Student: The target is small ribosomal subunit protein uS8 from bacteria: MPMTDPIADLLVRIQSGSHRGFEKIDVPASRMKVGLVRILKAEGFIANYKVMEDARKHPSIRIYLKYAGVRQEVIQGVRRISKPGLRIYRPYGAFSKRGDAGAVTIVSTPKGLLTDRQAFQAKVGGELLCQVW

The starting antibody Fv is: VH: EVQLQESGPSLVKPSQTLSLTCSVTGDSFEYYDWSWIRKFPGNKLEYMGYIDFEGETYYHPSLKSRISITRDTSKNQYYLQLNSVTTEDTATYYCARQQLQYWGQGTSVTVSS VL: DIVLTQSPATLSVTPGDSVSLSCRASQSVKDDLHWYQQKSHESPRLLIKYADERLSGIPSRFSGSGSGTDFTLSINSVETEDFGMYFCQQDRSEPPTFGGGTKLEIK

This is the structural model for those sequences.
């Protein structure tokens, strides 16, 4: 059955896996998901990721989850901002140079997926996809 | 199914630039990293670098000053350029899709005067 | 860089023998260790991924084991088509690196 919100599903699976202490999780790949996961790695929320074929030769992302010290999960929370049927857009001026403390908003822009800080620096607005902290 | 094929010169003179092409069929540059690997005489394999689906590159640190990997998505090709070659660059060059499950047949390159 | 040390460098056997090839990593790669076969004048062929996951179409006489730093490729009852080079490869840490290889040859 097709996923109604693949981004929300990705976020829930990452959060659930981190909460349970899994070393890694596998999710079906898409261009959007790989872009999101790349940002999560770059921002320090996950340890790594790899795109590979699953047993049916479909593209899949293996996500290596990250923990701080004493089995403390790095990802504290996730939130889907835009939804199918209700898209949320903001101009670059709505972002701050520093953003929220410890939180990262991922924005879909004409220059690709960027964090809110990156979107501010590149002077582009876009669709707010999600927030991770 | 996914097929990769290397093409380019088999002989290059020292100090020149080695340029190779990988032609891809059965896939597009949508998800995976697209790599160059070489095998030296004596069966030593070296991972040279990759270009990802957004066009971003990674290069082995020892090659970083001389290597360039680029692509042309309209031709479904990606390229290796290795500047200032020496005889130490004599090897069989492979293109491959990450996780290195699909490889080209390899092209032998000799660097010699 | 993570150094992968393969031993032995050469293994001379008679068809029907069972063999084990060793790969040791200079630091933990967890299960991100993969095994390749390369015959003369051919491209490398992925046999085992993630230490123990045999690819579809690879004969069941090939198996992998290990985690962390010590890994083994086992070939139960070597066949004449199995002679060639075997490489381990890690992609836990950049750059991805290969072992020096083990040559499996007929005695």
């Amino acid at each position: 059955m097709p996923m109604t919100d693949p981004i929300a599903d990705l976020l829930v699976r990452i959060q659930s896996g981190s909460h349970r202490g899994f070393e890694k999780i596998d999710v079906p790949a898409s261009r959007m998901k790989v872009g999101l996961v790349r940002i999560l790695k770059a921002e320090g929320f996950i340890a790594n990721y790899k795109v590979m074929e699953d047993a049916r030769k479909h593209p899949s992302i293996r996500i290596y989850l990250k923990y701080a010290g004493v089995r403390q999960e790095v990802i504290q929370g996730v939130r889907r901002i835009s939804k199918p049927g209700l898209r949320i857009y903001r101009p670059y001026g709505a972002f701050s140079k520093r953003g929220d403390a410890g939180a990262v908003t991922i924005v879909s822009t004409p220059k690709g997926l960027l964090t809110d800080r990156q979107a501010f620096q590149a002077k582009v607005g876009g669709e707010l996809l999600c927030q991770v902290w | 199914e996914v097929q990769l094929q290397e093409s380019g010169p088999s002989l290059v003179k020292p100090s020149q630039t080695l340029s190779l092409t990988c032609s891809v069929t059965g896939d597009s540059f949508e998800y995976y990293d697209w790599s160059w690997i070489r095998k030296f005489p004596g069966n030593k394999l070296e991972y040279m670098g990759y270009i990802d689906f957004e066009g971003e590159t990674y290069y082995h640190p020892s090659l970083k000053s001389r290597i360039s990997i680029t692509r042309d998505t309209s031709k479904n090709q990606y390229y290796l350029q290795l500047n200032s070659v020496t005889t130490e660059d004599t090897a069989t060059y492979y293109c491959a899709r990450q996780q290195l499950q699909y490889w080209g047949q390899g092209t032998s390159v000799t660097v010699s005067s | 860089d993570i150094v992968l040390t393969q031993s032995p460098a050469t293994l001379s056997v008679t068809p029907g023998d069972s063999v084990s090839l060793s790969c040791r990593a200079s630091q933990s790669v967890k299960d991100d260790l993969h095994w390749y076969q390369q015959k003369s004048h051919e491209s490398p062929r992925l046999l085992i991924k993630y230490a123990d996951e045999r690819l579809s179409g690879i004969p069941s006489r090939f198996s992998g084991s290990g985690s962390g730093t010590d890994f083994t490729l086992s070939i139960n009852s070597v066949e004449t088509e199995d002679f060639g080079m075997y490489f381990c490869q890690q992609d836990r840490s950049e750059p991805p690196t290969f072992g020096g290889g083990t040559k499996l040859e007929i005695k």

Tutor: All the structures and binding changes we discuss are computational predictions, not experimental observations.

Student: Numbering each chain sequentially, what does light Y50S in CDR-L2 do?

Tutor: It is predicted to strengthen binding, so this variant becomes the working design. The tyrosine lies against target M52 and R62, whereas serine hydrogen-bonds to R62. A small polar group may suit that arginine better than a bulky ring, even though light D91 loses its backbone hydrogen bond to target K50.

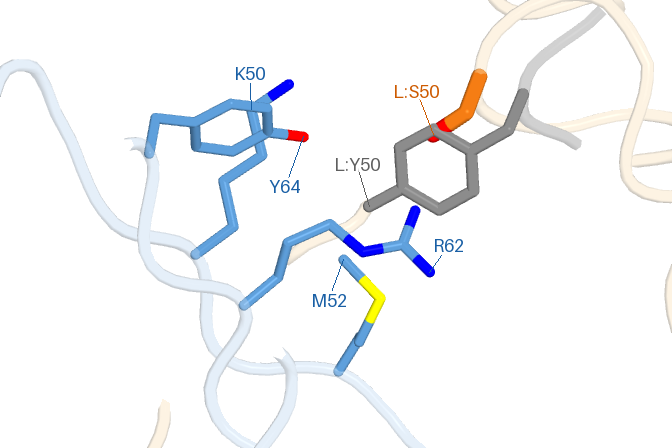
Light Y50S, with the old side chain in gray, the new one in orange, and target K50, M52, R62 and Y64 in blue. Throughout, dashed lines are the polar contacts of just the one model drawn; the discussion ignores those that don't recur across predictions.

Student: What about heavy F53D in CDR-H2?

Tutor: Computed binding goes up, and the substitution is kept. Phenylalanine rests on R31 and V34 of a target helix, while aspartate forms a salt bridge with target R38. Heavy E30 and Y31 pick up the packing against R31 and V34, so the binder seems to gain a charge pair at little cost.

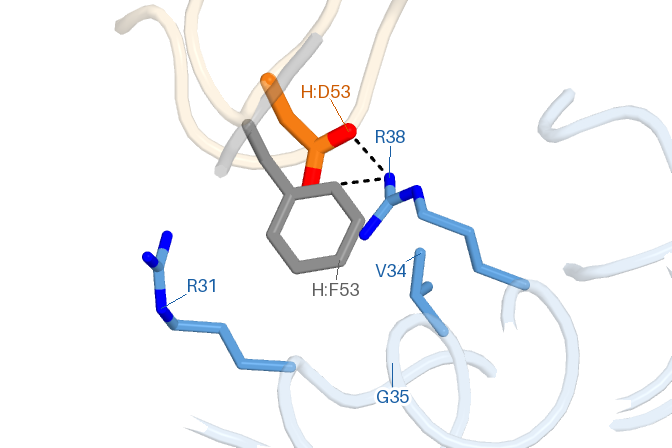
Heavy F53D beside target R31, V34, G35 and R38.

Student: And heavy Y31R/D53N with light K49R/E53D?

Tutor: That is predicted to be very harmful, so the working design stays. No reliable binding arrangement emerges, leaving only the old contacts to interpret. Heavy Y31 touches target A29, S30, R31, V34 and P59, heavy D53 and light E53 pair with target R38 and R62 respectively, and light K49 makes little contact. Putting an arginine near target R31 could cause repulsion, but no single substitution can be blamed.

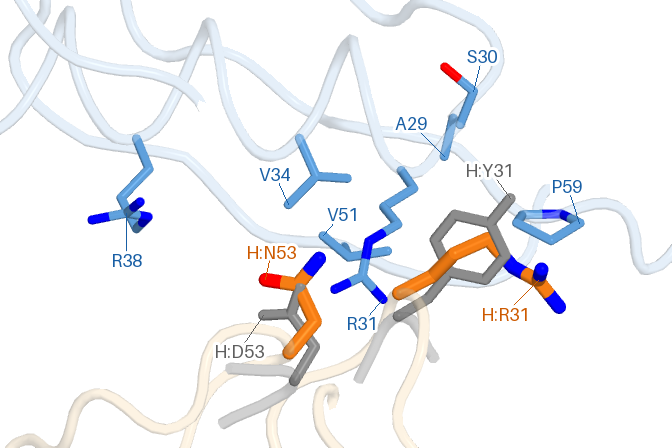
Heavy Y31R/D53N with target A29, S30, R31, V34, R38 and P59.

Student: How does heavy E56D/Q99V with light R92W fare?

Tutor: It is expected to enhance affinity, and all three substitutions carry forward. In CDR-L3, light R92 gives up a salt bridge to target E23. The tryptophan instead covers target A47, N48 and Y64 and makes a backbone hydrogen bond with N48. Heavy V99 sits against target M52 as the glutamine does, heavy position 56 has no lasting contact either way, and heavy Q101 gains a hydrogen bond to target E53. The broad tryptophan ring is a plausible contributor, though its effect is not isolated.

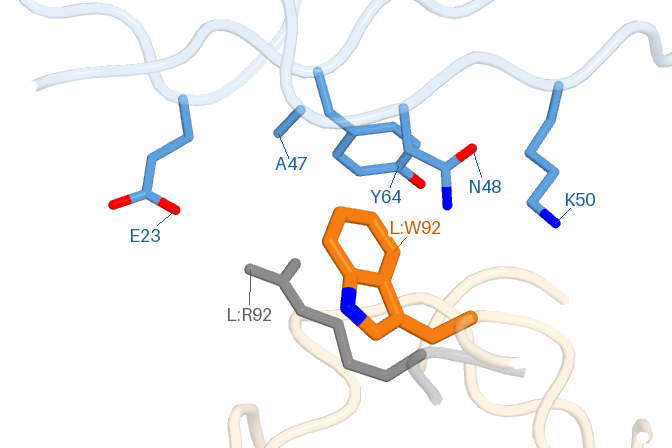
Light R92W near target E23, A47, N48, K50 and Y64.

Student: What happens with heavy E54D/Q101Y/Y102K and light S50D?

Tutor: Computed binding goes down, and the variant is dropped. Heavy D54 pairs with target R31 as well as R38, and light D50 with target K50 and R62. However, heavy positions 101 and 102 and light K49 all lose hydrogen bonds to target E53, and heavy K102 comes close to the likewise positive target K57. Those costs may outweigh the added salt bridges.

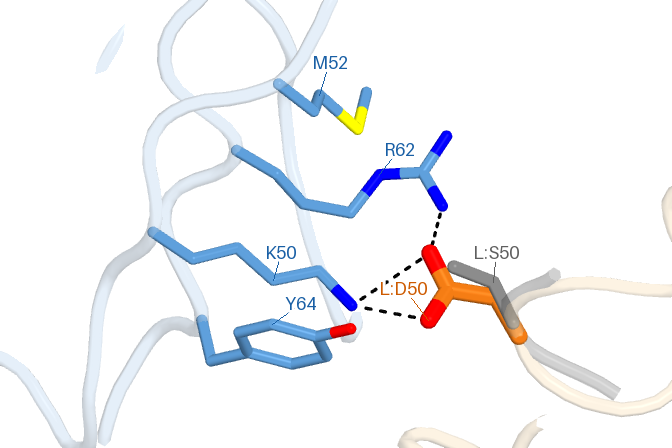
Light S50D among target K50, M52, R62 and Y64.

Student: What does heavy Y32I in CDR-H1 do alone?

Tutor: It is predicted to weaken binding, so tyrosine stays. The ring lies against V51 and M52 on a target strand, while isoleucine only grazes V51. The shorter, branched side chain apparently cannot cover the same surface, despite being hydrophobic.

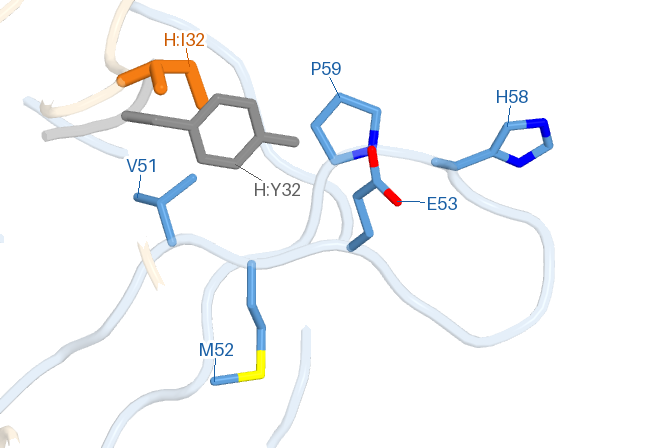
Heavy Y32I next to target V51, M52, E53, H58 and P59.

Student: And heavy R97Y in CDR-H3?

Tutor: This is predicted to destabilize the complex and is not kept. Arginine rests against target E53 and forms a salt bridge with it, whereas tyrosine finds no stable contact. That suggests the glutamate needs a long, positive partner here.

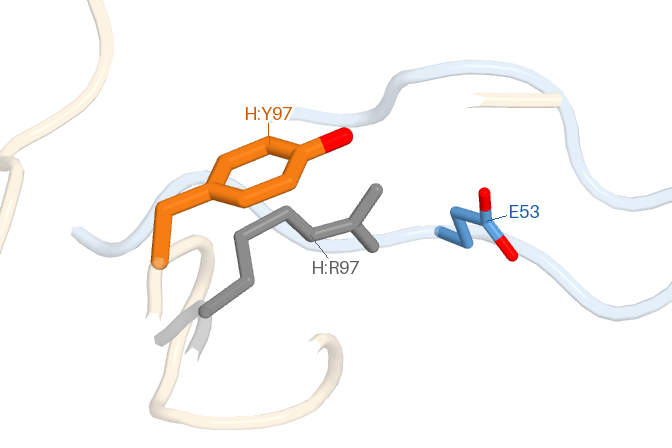
Heavy R97Y with target E53.

Student: How about heavy D53N/E54D/Q98R with light K30Y?

Tutor: The combination is predicted to be helpful and becomes the working design. Heavy N53 hydrogen-bonds to target R38 in place of a salt bridge, heavy D52 gains packing and a salt bridge with that arginine, and heavy D54 pairs with target R31 as well as R38. Light Y30 only brushes target E23, where the lysine has no steady contact. Rearranging the acidic loop may help, but heavy R98 and R71 sit near like charges, target K50 and R31 respectively, so the contacts do not fully explain the gain.

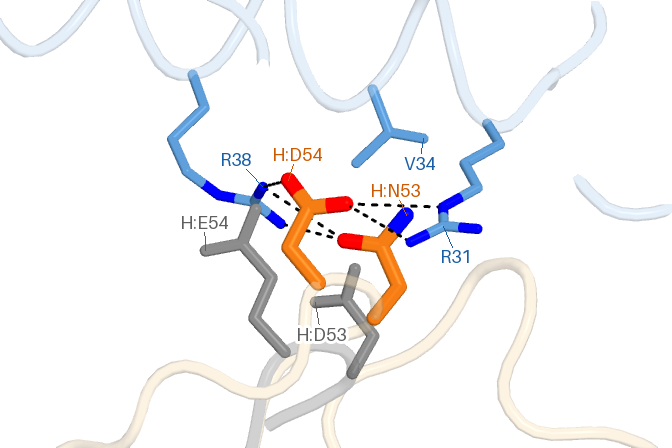
Heavy D53N/E54D beside target R31, V34 and R38.

Student: What comes of heavy Y32K/D33E with light K49A/D91S?

Tutor: It is expected to reduce affinity sharply and is set aside. The variant cannot be placed on the target with confidence. In the working design, heavy Y32 covers target V51, M52 and P59, light K49 contacts target M52 and the E53 backbone, and light D91 pairs with target K50, while heavy D33 is peripheral. Disturbing so many contacts together may be too much.

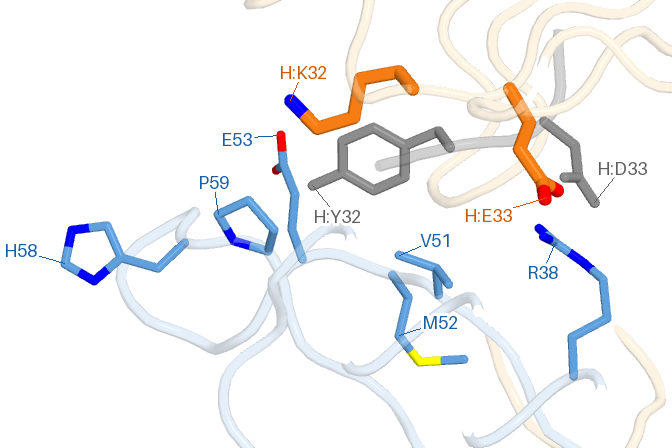
Heavy Y32K/D33E laid onto the earlier design's pose, with target R38, V51, M52, E53 and P59.

Student: And heavy Y31H/D52A with light W92Q?

Tutor: Computed binding goes down steeply, so none of these is kept. Histidine preserves the contacts of heavy Y31, but heavy A52 loses the hold on target R38. Light Q92 retains the backbone bond to target N48 and touches Y64, yet no longer packs against A47 or N48. Salt bridges to target R31 and K50 also vanish, so the damage may be spread across both chains.

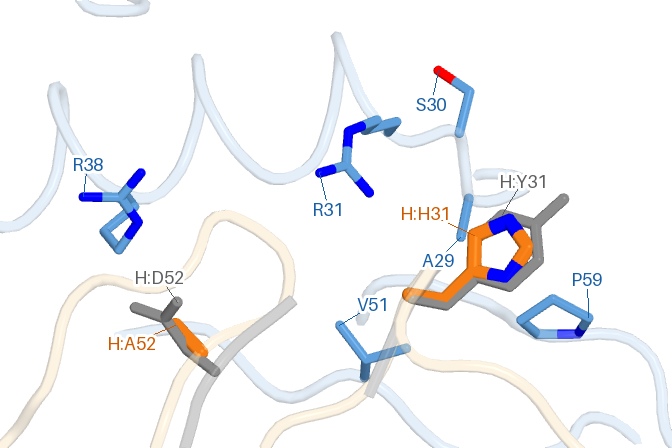
Heavy Y31H/D52A near target A29, S30, R31, R38 and P59.

Student: What about heavy D33E with light D91T/W92F?

Tutor: This variant is predicted to weaken binding greatly and is discarded. Light T91 keeps the backbone hydrogen bond to target K50 but cannot make the aspartate's salt bridge. Light F92 still meets target N48 and Y64 but misses A47, and heavy position 33 remains marginal. The missing charge and the smaller ring are both possible causes.

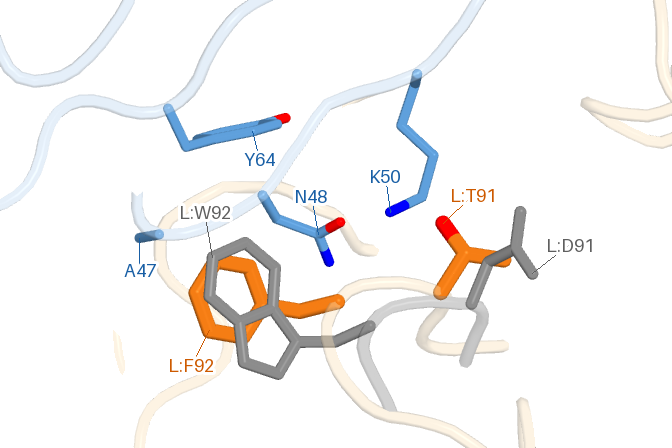
Light D91T/W92F with target A47, N48, K50 and Y64.

Student: What does heavy D54A do by itself?

Tutor: It is predicted to be harmless, with no clear gain, so the working design keeps aspartate. Alanine gives up the salt bridges to target R31 and R38. Meanwhile heavy N53 gains contact with target V34, and heavy R71 is no longer close to target R31. Either those shifts compensate or these bridges contribute little, as is common for charge pairs exposed to water.

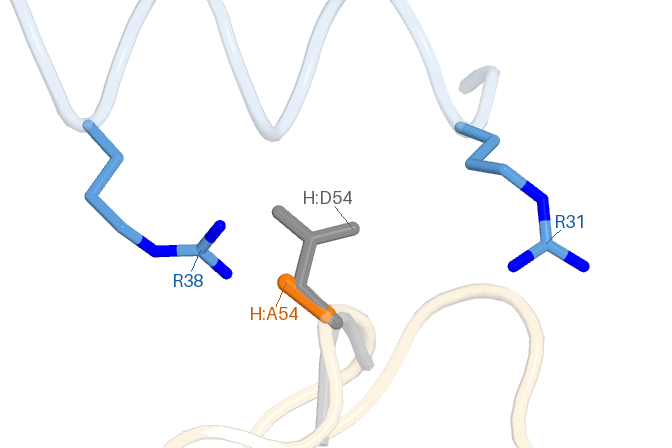
Heavy D54A beside target R31 and R38.

Student: How does heavy Y32F/D33S with light E53L fare?

Tutor: It is predicted to destabilize the complex severely and is not adopted. Heavy F32 keeps the tyrosine's packing, and heavy S33 loses only a glancing contact. Light L53, however, loses the salt bridge to target R62, and light S50 stops hydrogen-bonding to it. Although light D31 picks up R62, that disruption may matter, along with lost packing on target R38 and M52.

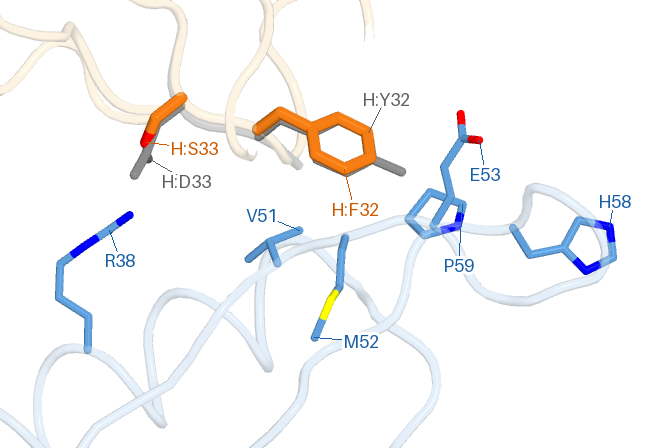
Heavy Y32F/D33S near target R38, V51, M52, E53 and P59.

Student: And heavy E30S/N53W with light W92T?

Tutor: Computed binding goes down a long way, leaving the working design unchanged. Heavy W53 trades a hydrogen bond to target R38 for packing along R31, V34 and R38, while heavy position 30 hardly reaches the target in either form. Light T92 keeps the backbone bond to target N48 but none of the tryptophan's packing. That loss, or bulk beside the helix, could be responsible.

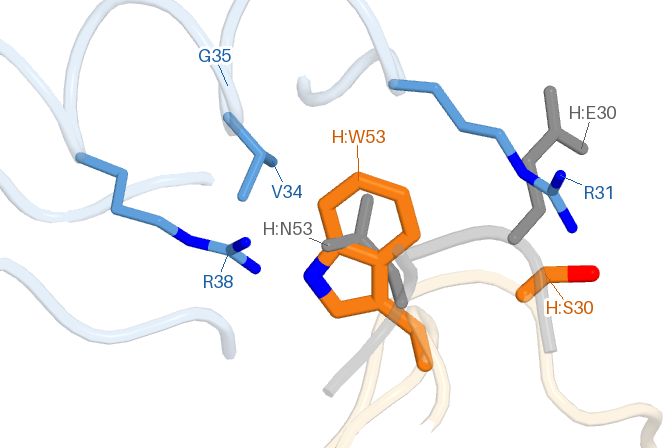
Heavy E30S/N53W with target R31, V34, G35 and R38.

Student: Which design is best overall?

Tutor: The one carrying heavy F53N/E54D/E56D/Q98R/Q99V and light K30Y/Y50S/R92W. Together these are expected to enhance affinity greatly over the start, and the interface is confidently predicted.

Its sequence is: VH: EVQLQESGPSLVKPSQTLSLTCSVTGDSFEYYDWSWIRKFPGNKLEYMGYIDNDGDTYYHPSLKSRISITRDTSKNQYYLQLNSVTTEDTATYYCARRVLQYWGQGTSVTVSS VL: DIVLTQSPATLSVTPGDSVSLSCRASQSVYDDLHWYQQKSHESPRLLIKSADERLSGIPSRFSGSGSGTDFTLSINSVETEDFGMYFCQQDWSEPPTFGGGTKLEIK

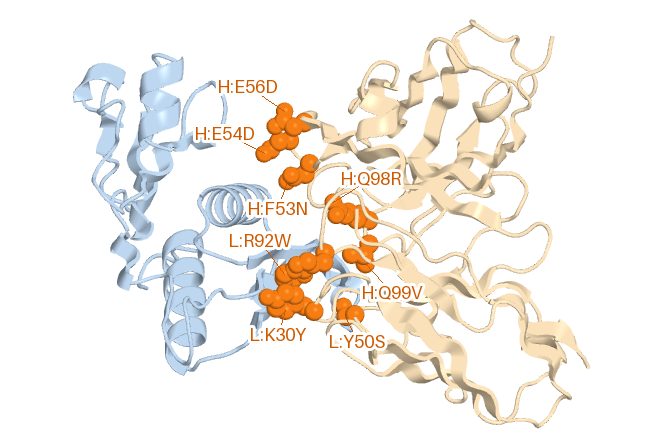
The whole final complex, with the target in pale blue, the binder in pale orange, and side chains that differ from the start as orange spheres.

Student: So what does this target want from a binder?

Tutor: The predictions favor an aromatic ring at heavy 32 over target V51 and M52, and arginine at heavy 97 against target E53. They also prefer small polar side chains to rings at light 50, facing target R62, and heavy 53, facing target R38. Single substitutions support each of these.

With less certainty, the combined variants favor tryptophan at light 92 across target A47, N48 and Y64, and hydrogen-bond donors at heavy 101 and 102 for target E53. They also point to acids at heavy 52, light 53 and light 91, meeting target R38, R62 and K50 respectively. The predictions argue against neutralizing those acids, shrinking the tryptophan, or putting positive charges in place of heavy Y31, Y32 or Y102. Extra salt bridges alone are a poor guide, since those at heavy 54 appear dispensable.